# Reading the interface of a minibinder for a Clp protease ATP-binding subunit

A tyrosine stands out at this site, its ring set on a target helix among leucine, lysine and histidine side chains. Nearby, another helix presents a row of acidic residues. The target is the ATP-dependent Clp protease ATP-binding subunit from Gammaproteobacteria, possibly just one domain of it, and the binder is a helical miniprotein of 91 residues.

Target sequence: MKTVLIIKGLRQKYEAHHDVRYTNKAIQAAVDLSVKYITDRHLPDKAIDVIDEAGAKTRLIAPSKRKKTINVSDIESVVAKIARIPEKNGF

Starting binder sequence: SALERTVAAAARLLRRGYRMLRAEIRATGNTDPDVQRALRRLRRHARRGDVEAGKTALSYLESLSRDPRAFRVMVPFNRLLRRARRLRAAQ

This is the structural model for those sequences.
Amino acid sequence: MKTVLIIKGLRQKYEAHHDVRYTNKAIQAAVDLSVKYITDRHLPDKAIDVIDEAGAKTRLIAPSKRKKTINVSDIESVVAKIARIPEKNGF
Amino acid sequence: SALERTVAAAARLLRRGYRMLRAEIRATGNTDPDVQRALRRLRRHARRGDVEAGKTALSYLESLSRDPRAFRVMVPFNRLLRRARRLRAAQ
Repeated sequence: MKTVLIIKGLRQKYEAHHDVRYTNKAIQAAVDLSVKYITDRHLPDKAIDVIDEAGAKTRLIAPSKRKKTINVSDIESVVAKIARIPEKNGF
Repeated sequence: SALERTVAAAARLLRRGYRMLRAEIRATGNTDPDVQRALRRLRRHARRGDVEAGKTALSYLESLSRDPRAFRVMVPFNRLLRRARRLRAAQ
């Protein structure tokens, strides 16, 4: 399964890049929710975009208050934002 | 136009990513047929500026790469591609 291998190889790179950790459930949610709600793109790309954007959001928060763990709810928020761009309805 | 400039910038990063990944694959002597096929596909799409078709090969090879500089190319490439998709959808 190429998607799982690609995500596995990239996860640690995104963690180091954004100075975060993703829970295993967050990674699985990025795949599952992008399949369900982001219909104008394909795996693995759409899951990678979700993972990157979720990590990048933490950079907008002051370092002392910055969460270091990206969980399922963070992924849900990102997918809802992405899915609304090509469609006018929410997640 | 903004779309044309965004695609051109993405194409430049695609070519840069190709050159970096090619150099790493050559230096490590990686003869894996899947890797070599992905490298040939990435070369073709980079030469043509076909940023959508090149993204899958780039993601696959980057997932295997040990060079942090290649990842630093992939991140802005993905962001430019997402911007190009939004600009195209707005037409």

All structures and effects on binding described here come from computation, with nothing measured in the laboratory.

The starting binder meets the target mainly through helices 3 and 4. They cover the patch around that tyrosine, target Y14, and bring basic side chains to target D45, D49 and D52. Each step edits the baseline, meaning the best design so far, and is compared with it.

## Step 1: Y60F, E62K and R86Q

Together, Y60F, E62K and R86Q are predicted to be harmful. On binder helix 3, Y60 rests against target I6, while E62 lies against target L10 and holds target K13 through a salt bridge and a backbone hydrogen bond. Binder R86, on helix 4, has no regular partner.

The variant cannot be placed reliably on the target. A lysine facing target K13 may be repelled, but the simultaneous edits prevent assigning blame. The baseline stays.

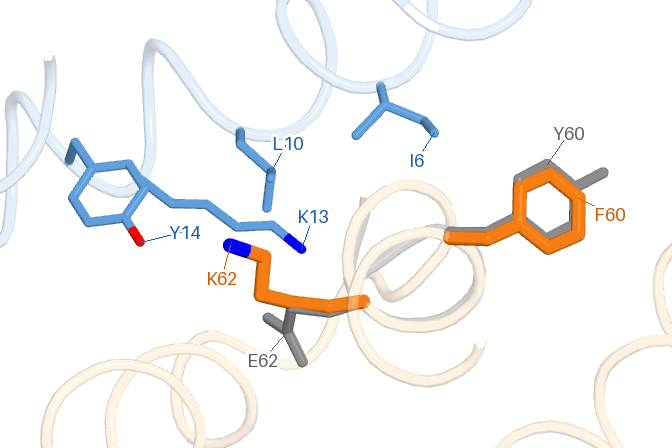
Binder E62K and Y60F are overlaid on the earlier pose near target I6, L10, K13 and Y14, with old side chains gray, new ones orange and target residues blue. In every panel, a dashed line is a polar contact in that particular model; the text goes by what most predictions agree on, which may be fewer bonds.

## Step 2: V75Q

V75Q is predicted to be harmful. Binder V75, on helix 4, only grazes target Y14 and H17, and with glutamine the model finds no convincing arrangement of the complex. A longer, polar side chain may be hard to accommodate beside these rings. Valine remains.

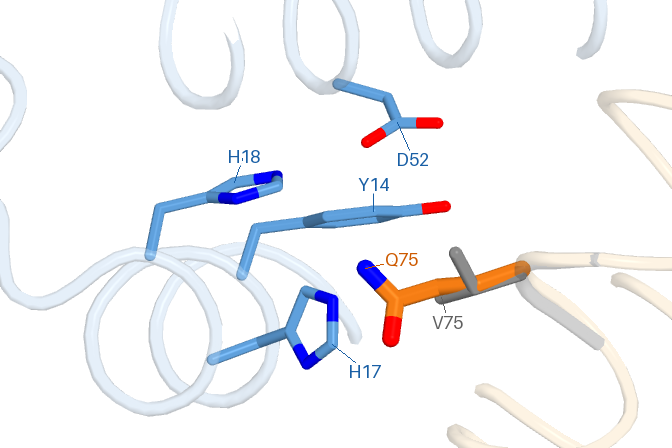
Binder V75Q is laid onto the earlier pose beside target Y14, H17, H18 and D52.

## Step 3: K55A

The prediction for K55A is that it is harmful. From helix 3, binder K55 leans on target D45 and forms salt bridges with target D45 and D49. Alanine has neither the reach nor the charge for this, which plausibly explains why the variant's placement is uncertain. The edit is dropped.

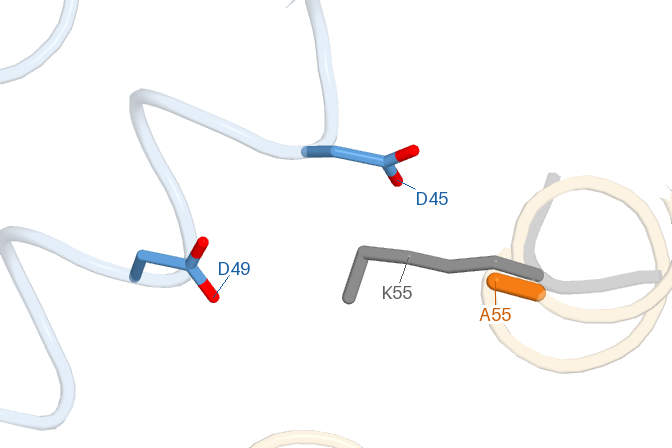
Binder K55A is superimposed on the earlier pose with target D45 and D49.

## Step 4: F71L

On helix 4, F71L is predicted to be harmful. The ring of binder F71 nestles among target K13, Y14 and H17, whereas the leucine variant has no dependable binding geometry. Leucine is also hydrophobic, so the broad, flat shape of phenylalanine probably matters. The baseline keeps F71.

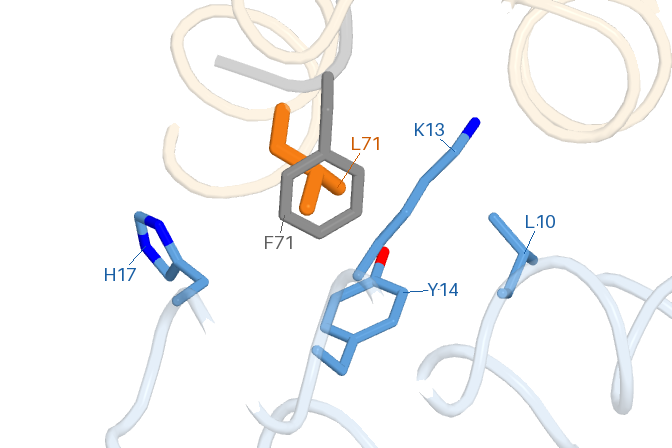
Binder F71L is shown among target L10, K13, Y14 and H17.

## Step 5: R86K

R86K, which preserves a positive charge on helix 4, is predicted to be harmful. Binder R86 makes no persistent contact with the target, yet the lysine variant cannot be positioned with confidence. The contacts do not explain this result, and arginine stays.

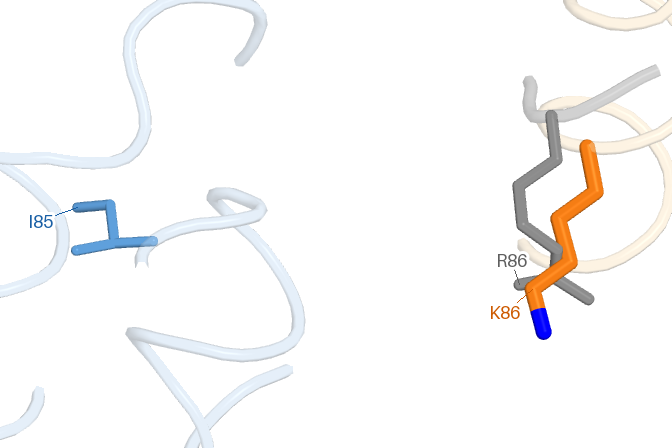
Binder R86K appears with target I85.

## Step 6: E62I

E62I is predicted to be very helpful. Binder E62 had touched target L10 and formed a salt bridge and backbone hydrogen bond with target K13. Isoleucine gives these up and simply lies against K13. On helix 4, binder M74 trades target Y14 for I48, and binder V75 settles against target H17.

A lysine has a hydrocarbon stem as well as a charged tip, and a salt bridge must repay the cost of stripping water from its charges. A nonpolar residue may therefore suit this edge of the patch better, although the shifts on helix 4 could also contribute. E62I enters the baseline.

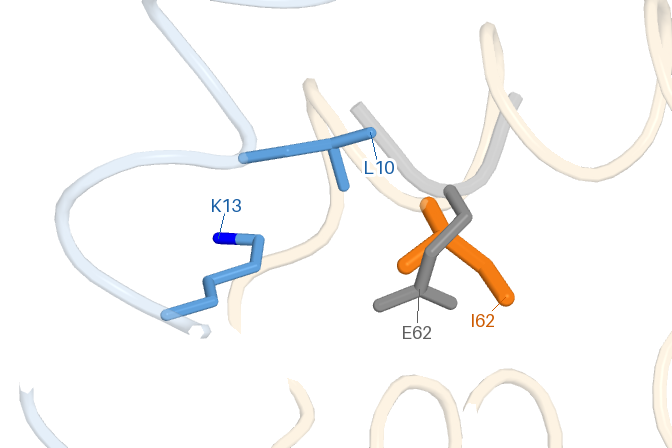
Binder E62I is drawn beside target L10 and K13.

## Step 7: D34E

D34E is predicted to be harmless, leaving the design about level with the baseline. Binder D34, on helix 2, has no lasting target contact, and the longer glutamate just brushes target K2. So faint a touch apparently adds little, and the edit is not kept.

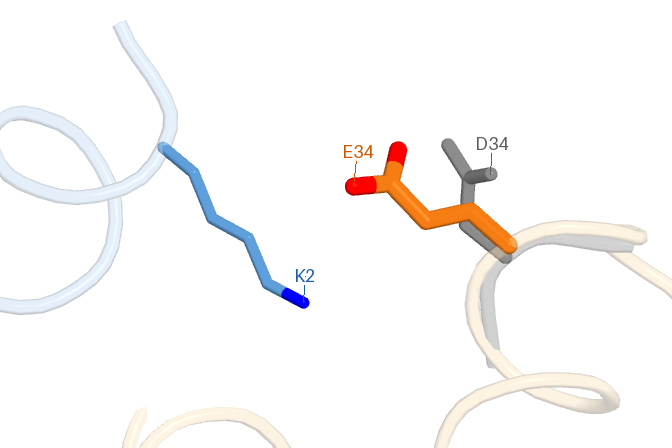
Binder D34E is shown near target K2.

## Step 8: K55R

Exchanging one basic residue for another, K55R is predicted to be helpful. In this baseline, binder K55 rests on target D45 but forms a salt bridge only with target D49. Arginine retains those contacts, adds a salt bridge to D45 and hydrogen bonds to its backbone. Elsewhere, binder T56 meets target P44, while binder I62 leaves target K13.

Arginine's guanidinium group donates hydrogen bonds in several directions, which likely suits these clustered acceptors. The baseline now carries E62I and K55R.

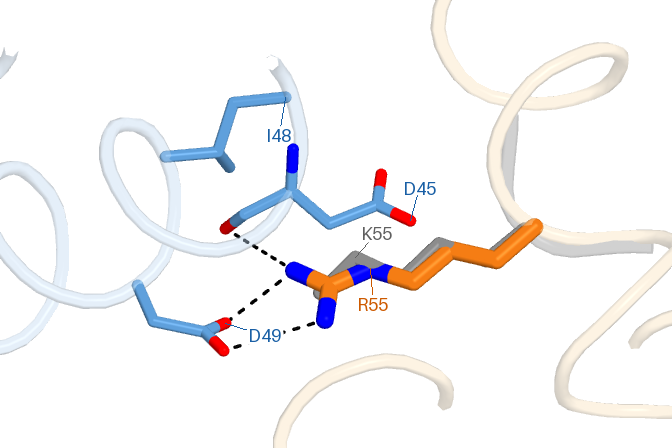
Binder K55R is pictured with target D45, I48 and D49.

## Step 9: R55S, Y60H and M74T

The combination of R55S, Y60H and M74T is predicted to be very harmful. In the baseline, binder R55 engages target D45 and D49, binder Y60 covers target M1 and I6, and binder M74 touches target L10 and I48.

No trustworthy complex emerges for the variant. Serine removes a charge, while histidine and threonine offer less nonpolar surface. Any of these losses could matter, and none of the edits is retained.

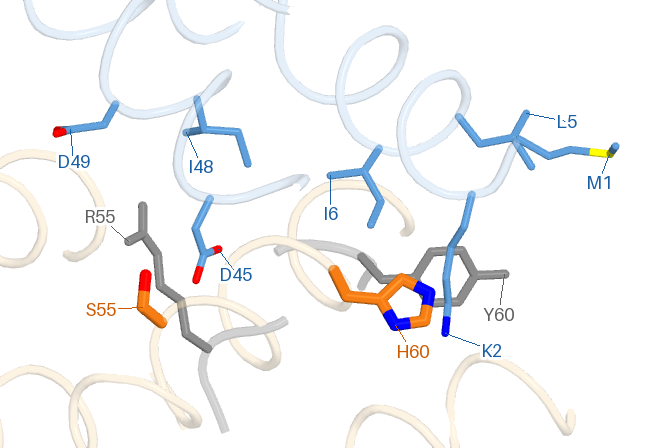
Binder R55S and Y60H are shown with target residues including M1, I6, D45 and D49.

## Step 10: D34E

Applied to the baseline containing R55, D34E is again predicted to be harmless, with no real gain. Neither aspartate nor glutamate holds a target contact here, consistent with the unchanged outcome. Binder D34 stays.

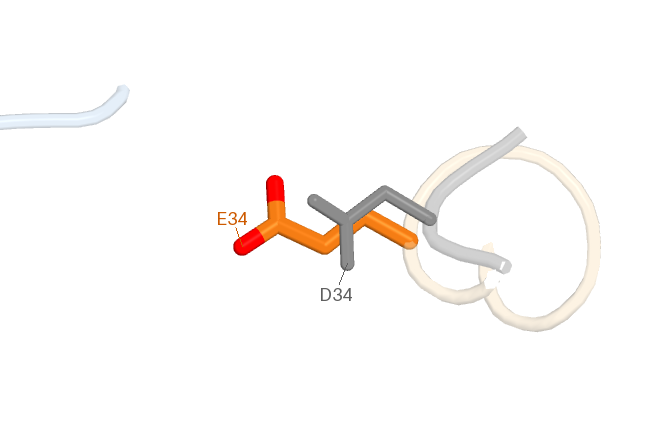
Binder D34E is shown with no target residue near enough to draw.

## Step 11: R55N, F71E and R82W

As a set, R55N, F71E and R82W are predicted to be severely harmful. Beforehand, binder R55 pairs with target D45 and D49, and binder R82, on helix 4, with target D49 and D52. Binder F71 sits against target L10, K13, Y14 and H17.

Afterward, the binder's position is unresolved. The edits withdraw positive charge from the acidic row and put a carboxylate in place of a well-packed ring. Both changes look costly, though their shares cannot be separated. The baseline is unchanged.

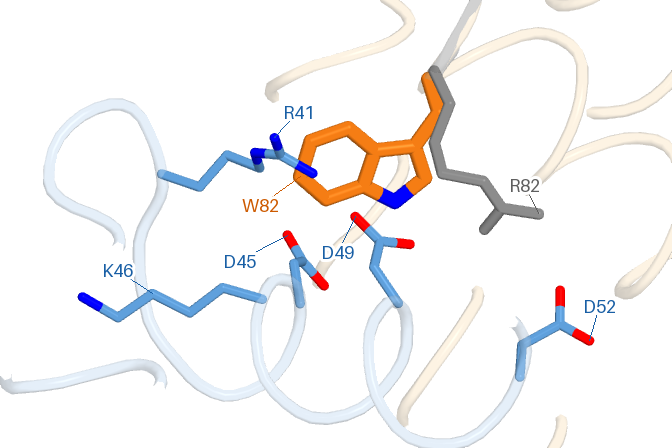
Binder R82W is overlaid on the earlier pose near target R41, D45, K46, D49 and D52.

## Step 12: G49D

G49D, in a binder loop, is predicted to be harmless, making little difference either way. Neither glycine nor aspartate has a regular target partner. Binder R85 loses its salt bridge to target D49, which suggests that this pairing is dispensable. The edit is not carried forward.

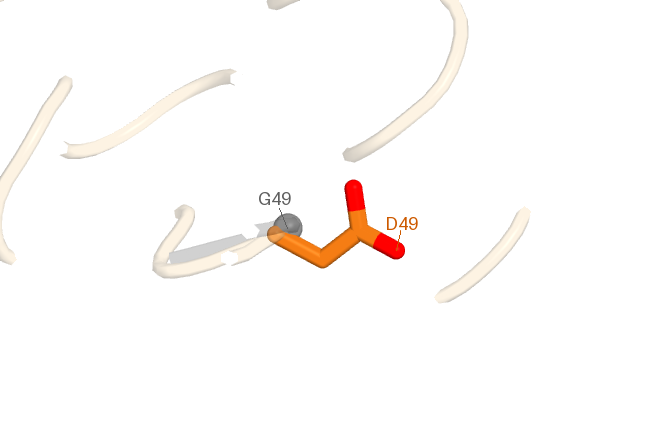
Binder G49D appears alone, since no target residue lies close by.

## Step 13: E4R, D34E and P76A

Together, E4R, D34E and P76A are predicted to be highly helpful. Binder E34 forms a salt bridge with target K2, where D34 had no partner. Binder positions 4, on helix 1, and 76, on helix 4, lack stable target contacts both before and after. Packing also shifts: binder I62 gains target L10, and binder M74 and V75 gain target Y14. Binder M74 releases target I48, and binder R85 loses its bridge to target D49.

D34E alone changed little on this same baseline, so the gain seems to need at least one of its companions. Replacing proline might let helix 4 sit more regularly, but no variant isolates that effect. All three edits join the baseline.

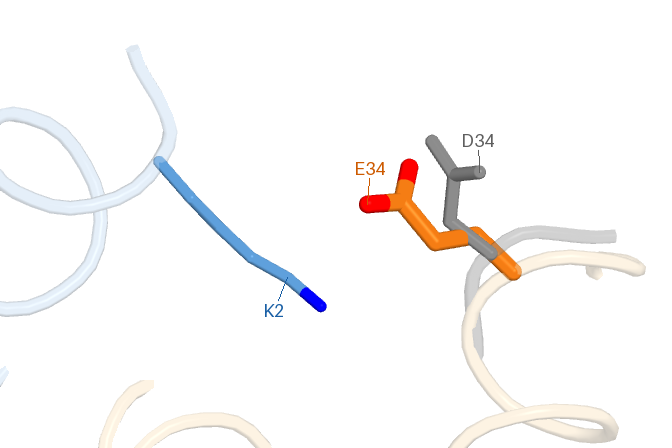
Binder D34E is drawn with target K2.

## Step 14: V75F

V75F is predicted to be very harmful. Binder V75 rests against target Y14, whereas phenylalanine reaches target H17, H18 and D52 instead. Meanwhile, binder F71 loses target L10, and binder R79 loses its salt bridge with target D52.

The ring seems to win its contacts by displacing its neighbors. Taken with V75Q, this suggests that the position suits a compact nonpolar residue. Valine is retained.

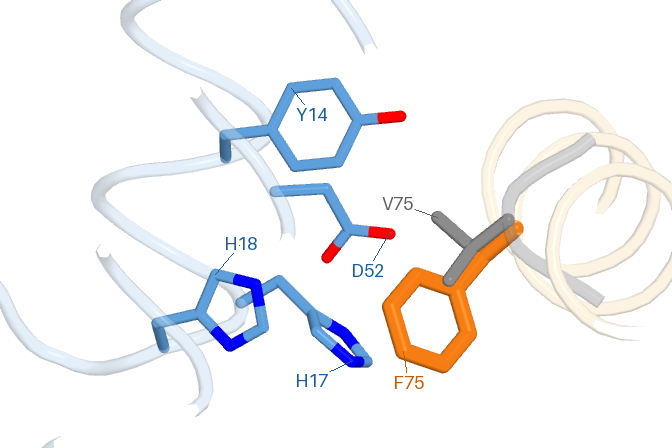
Binder V75F is shown among target Y14, H17, H18 and D52.

## Step 15: Y60F, S63H and F71E

Combining Y60F, S63H and F71E is predicted to be strongly harmful. In the baseline, binder Y60 lies on target K2 and I6, binder S63 fits against target I6, G9 and L10, and binder F71 occupies the patch around target Y14.

The variant has no well-defined placement. Target glycine allows helix 3 a close approach that histidine may obstruct, and glutamate again removes the ring at binder position 71. Neither explanation is tested alone, nor is the loss of the tyrosine hydroxyl. The edits are discarded.

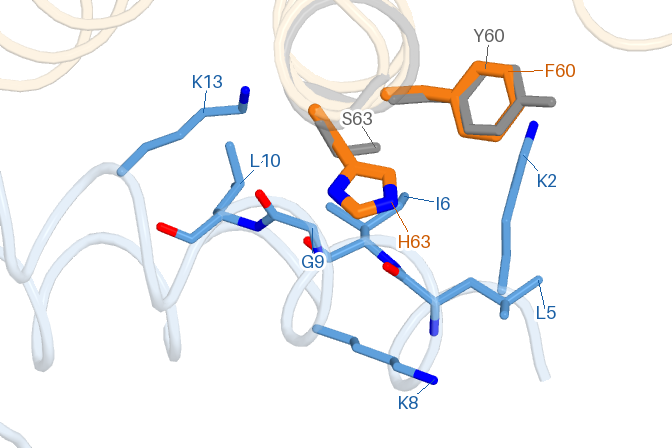
Binder S63H and Y60F are laid onto the earlier pose near target residues including K2, I6, G9 and L10.

## Step 16: R55D

The charge reversal R55D is predicted to be harmful. Aspartate still touches target D45, but arginine's backbone hydrogen bond to that residue and its salt bridges with target D45 and D49 disappear. Binder D55 instead puts negative charge beside target D45. Lost attraction and added repulsion are the likely causes, and arginine stays.

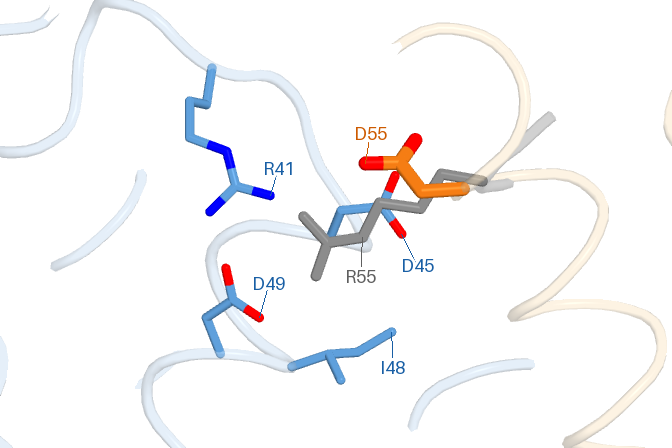
Binder R55D is pictured with target R41, D45, I48 and D49.

## The resulting design

The best design is the baseline from step 13, carrying E4R, D34E, K55R, E62I and P76A. It is predicted to be far better than the start, and its interface is modelled with confidence.

Final binder sequence: SALRRTVAAAARLLRRGYRMLRAEIRATGNTDPEVQRALRRLRRHARRGDVEAGRTALSYLISLSRDPRAFRVMVAFNRLLRRARRLRAAQ

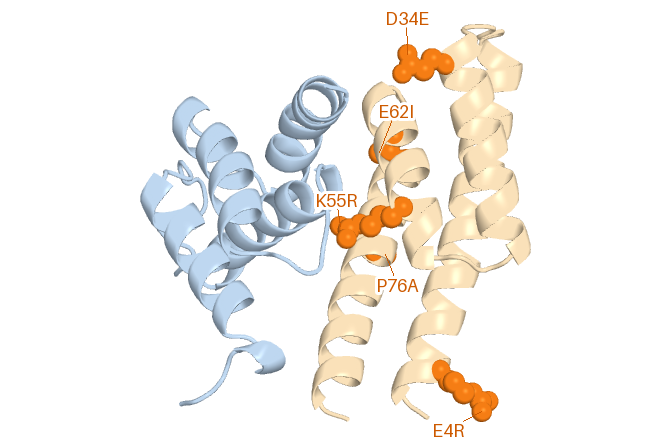
The whole final complex shows the target in pale blue and the binder in pale orange, with side chains that differ from the start as orange spheres.

## What this target wants from a binder

Around target L10 and Y14, the predictions favor closely fitted nonpolar side chains: an aromatic ring at binder position 71, isoleucine at 62 and a compact valine at 75. Binder M74 shares this patch, while binder Y60 and the small S63 cover target I6, although these positions are edited only in combinations.

Along the acidic helix, the predictions favor positive charge. Arginine is the best residue tried at binder position 55, facing target D45 and D49, and binder T56 and S59 add hydrogen bonds to D45. Binder R79 pairs with target D52, and binder R82 with target D49, D52 and E53. At the rim, binder E34 pairs with target K2, but a gain appears only when it arrives with E4R and P76A.

The predictions argue against removing or reversing the charge at binder position 55, replacing the ring at 71, or enlarging the side chain at 75. They also prefer arginine to lysine at binder position 86, for reasons the contacts do not reveal.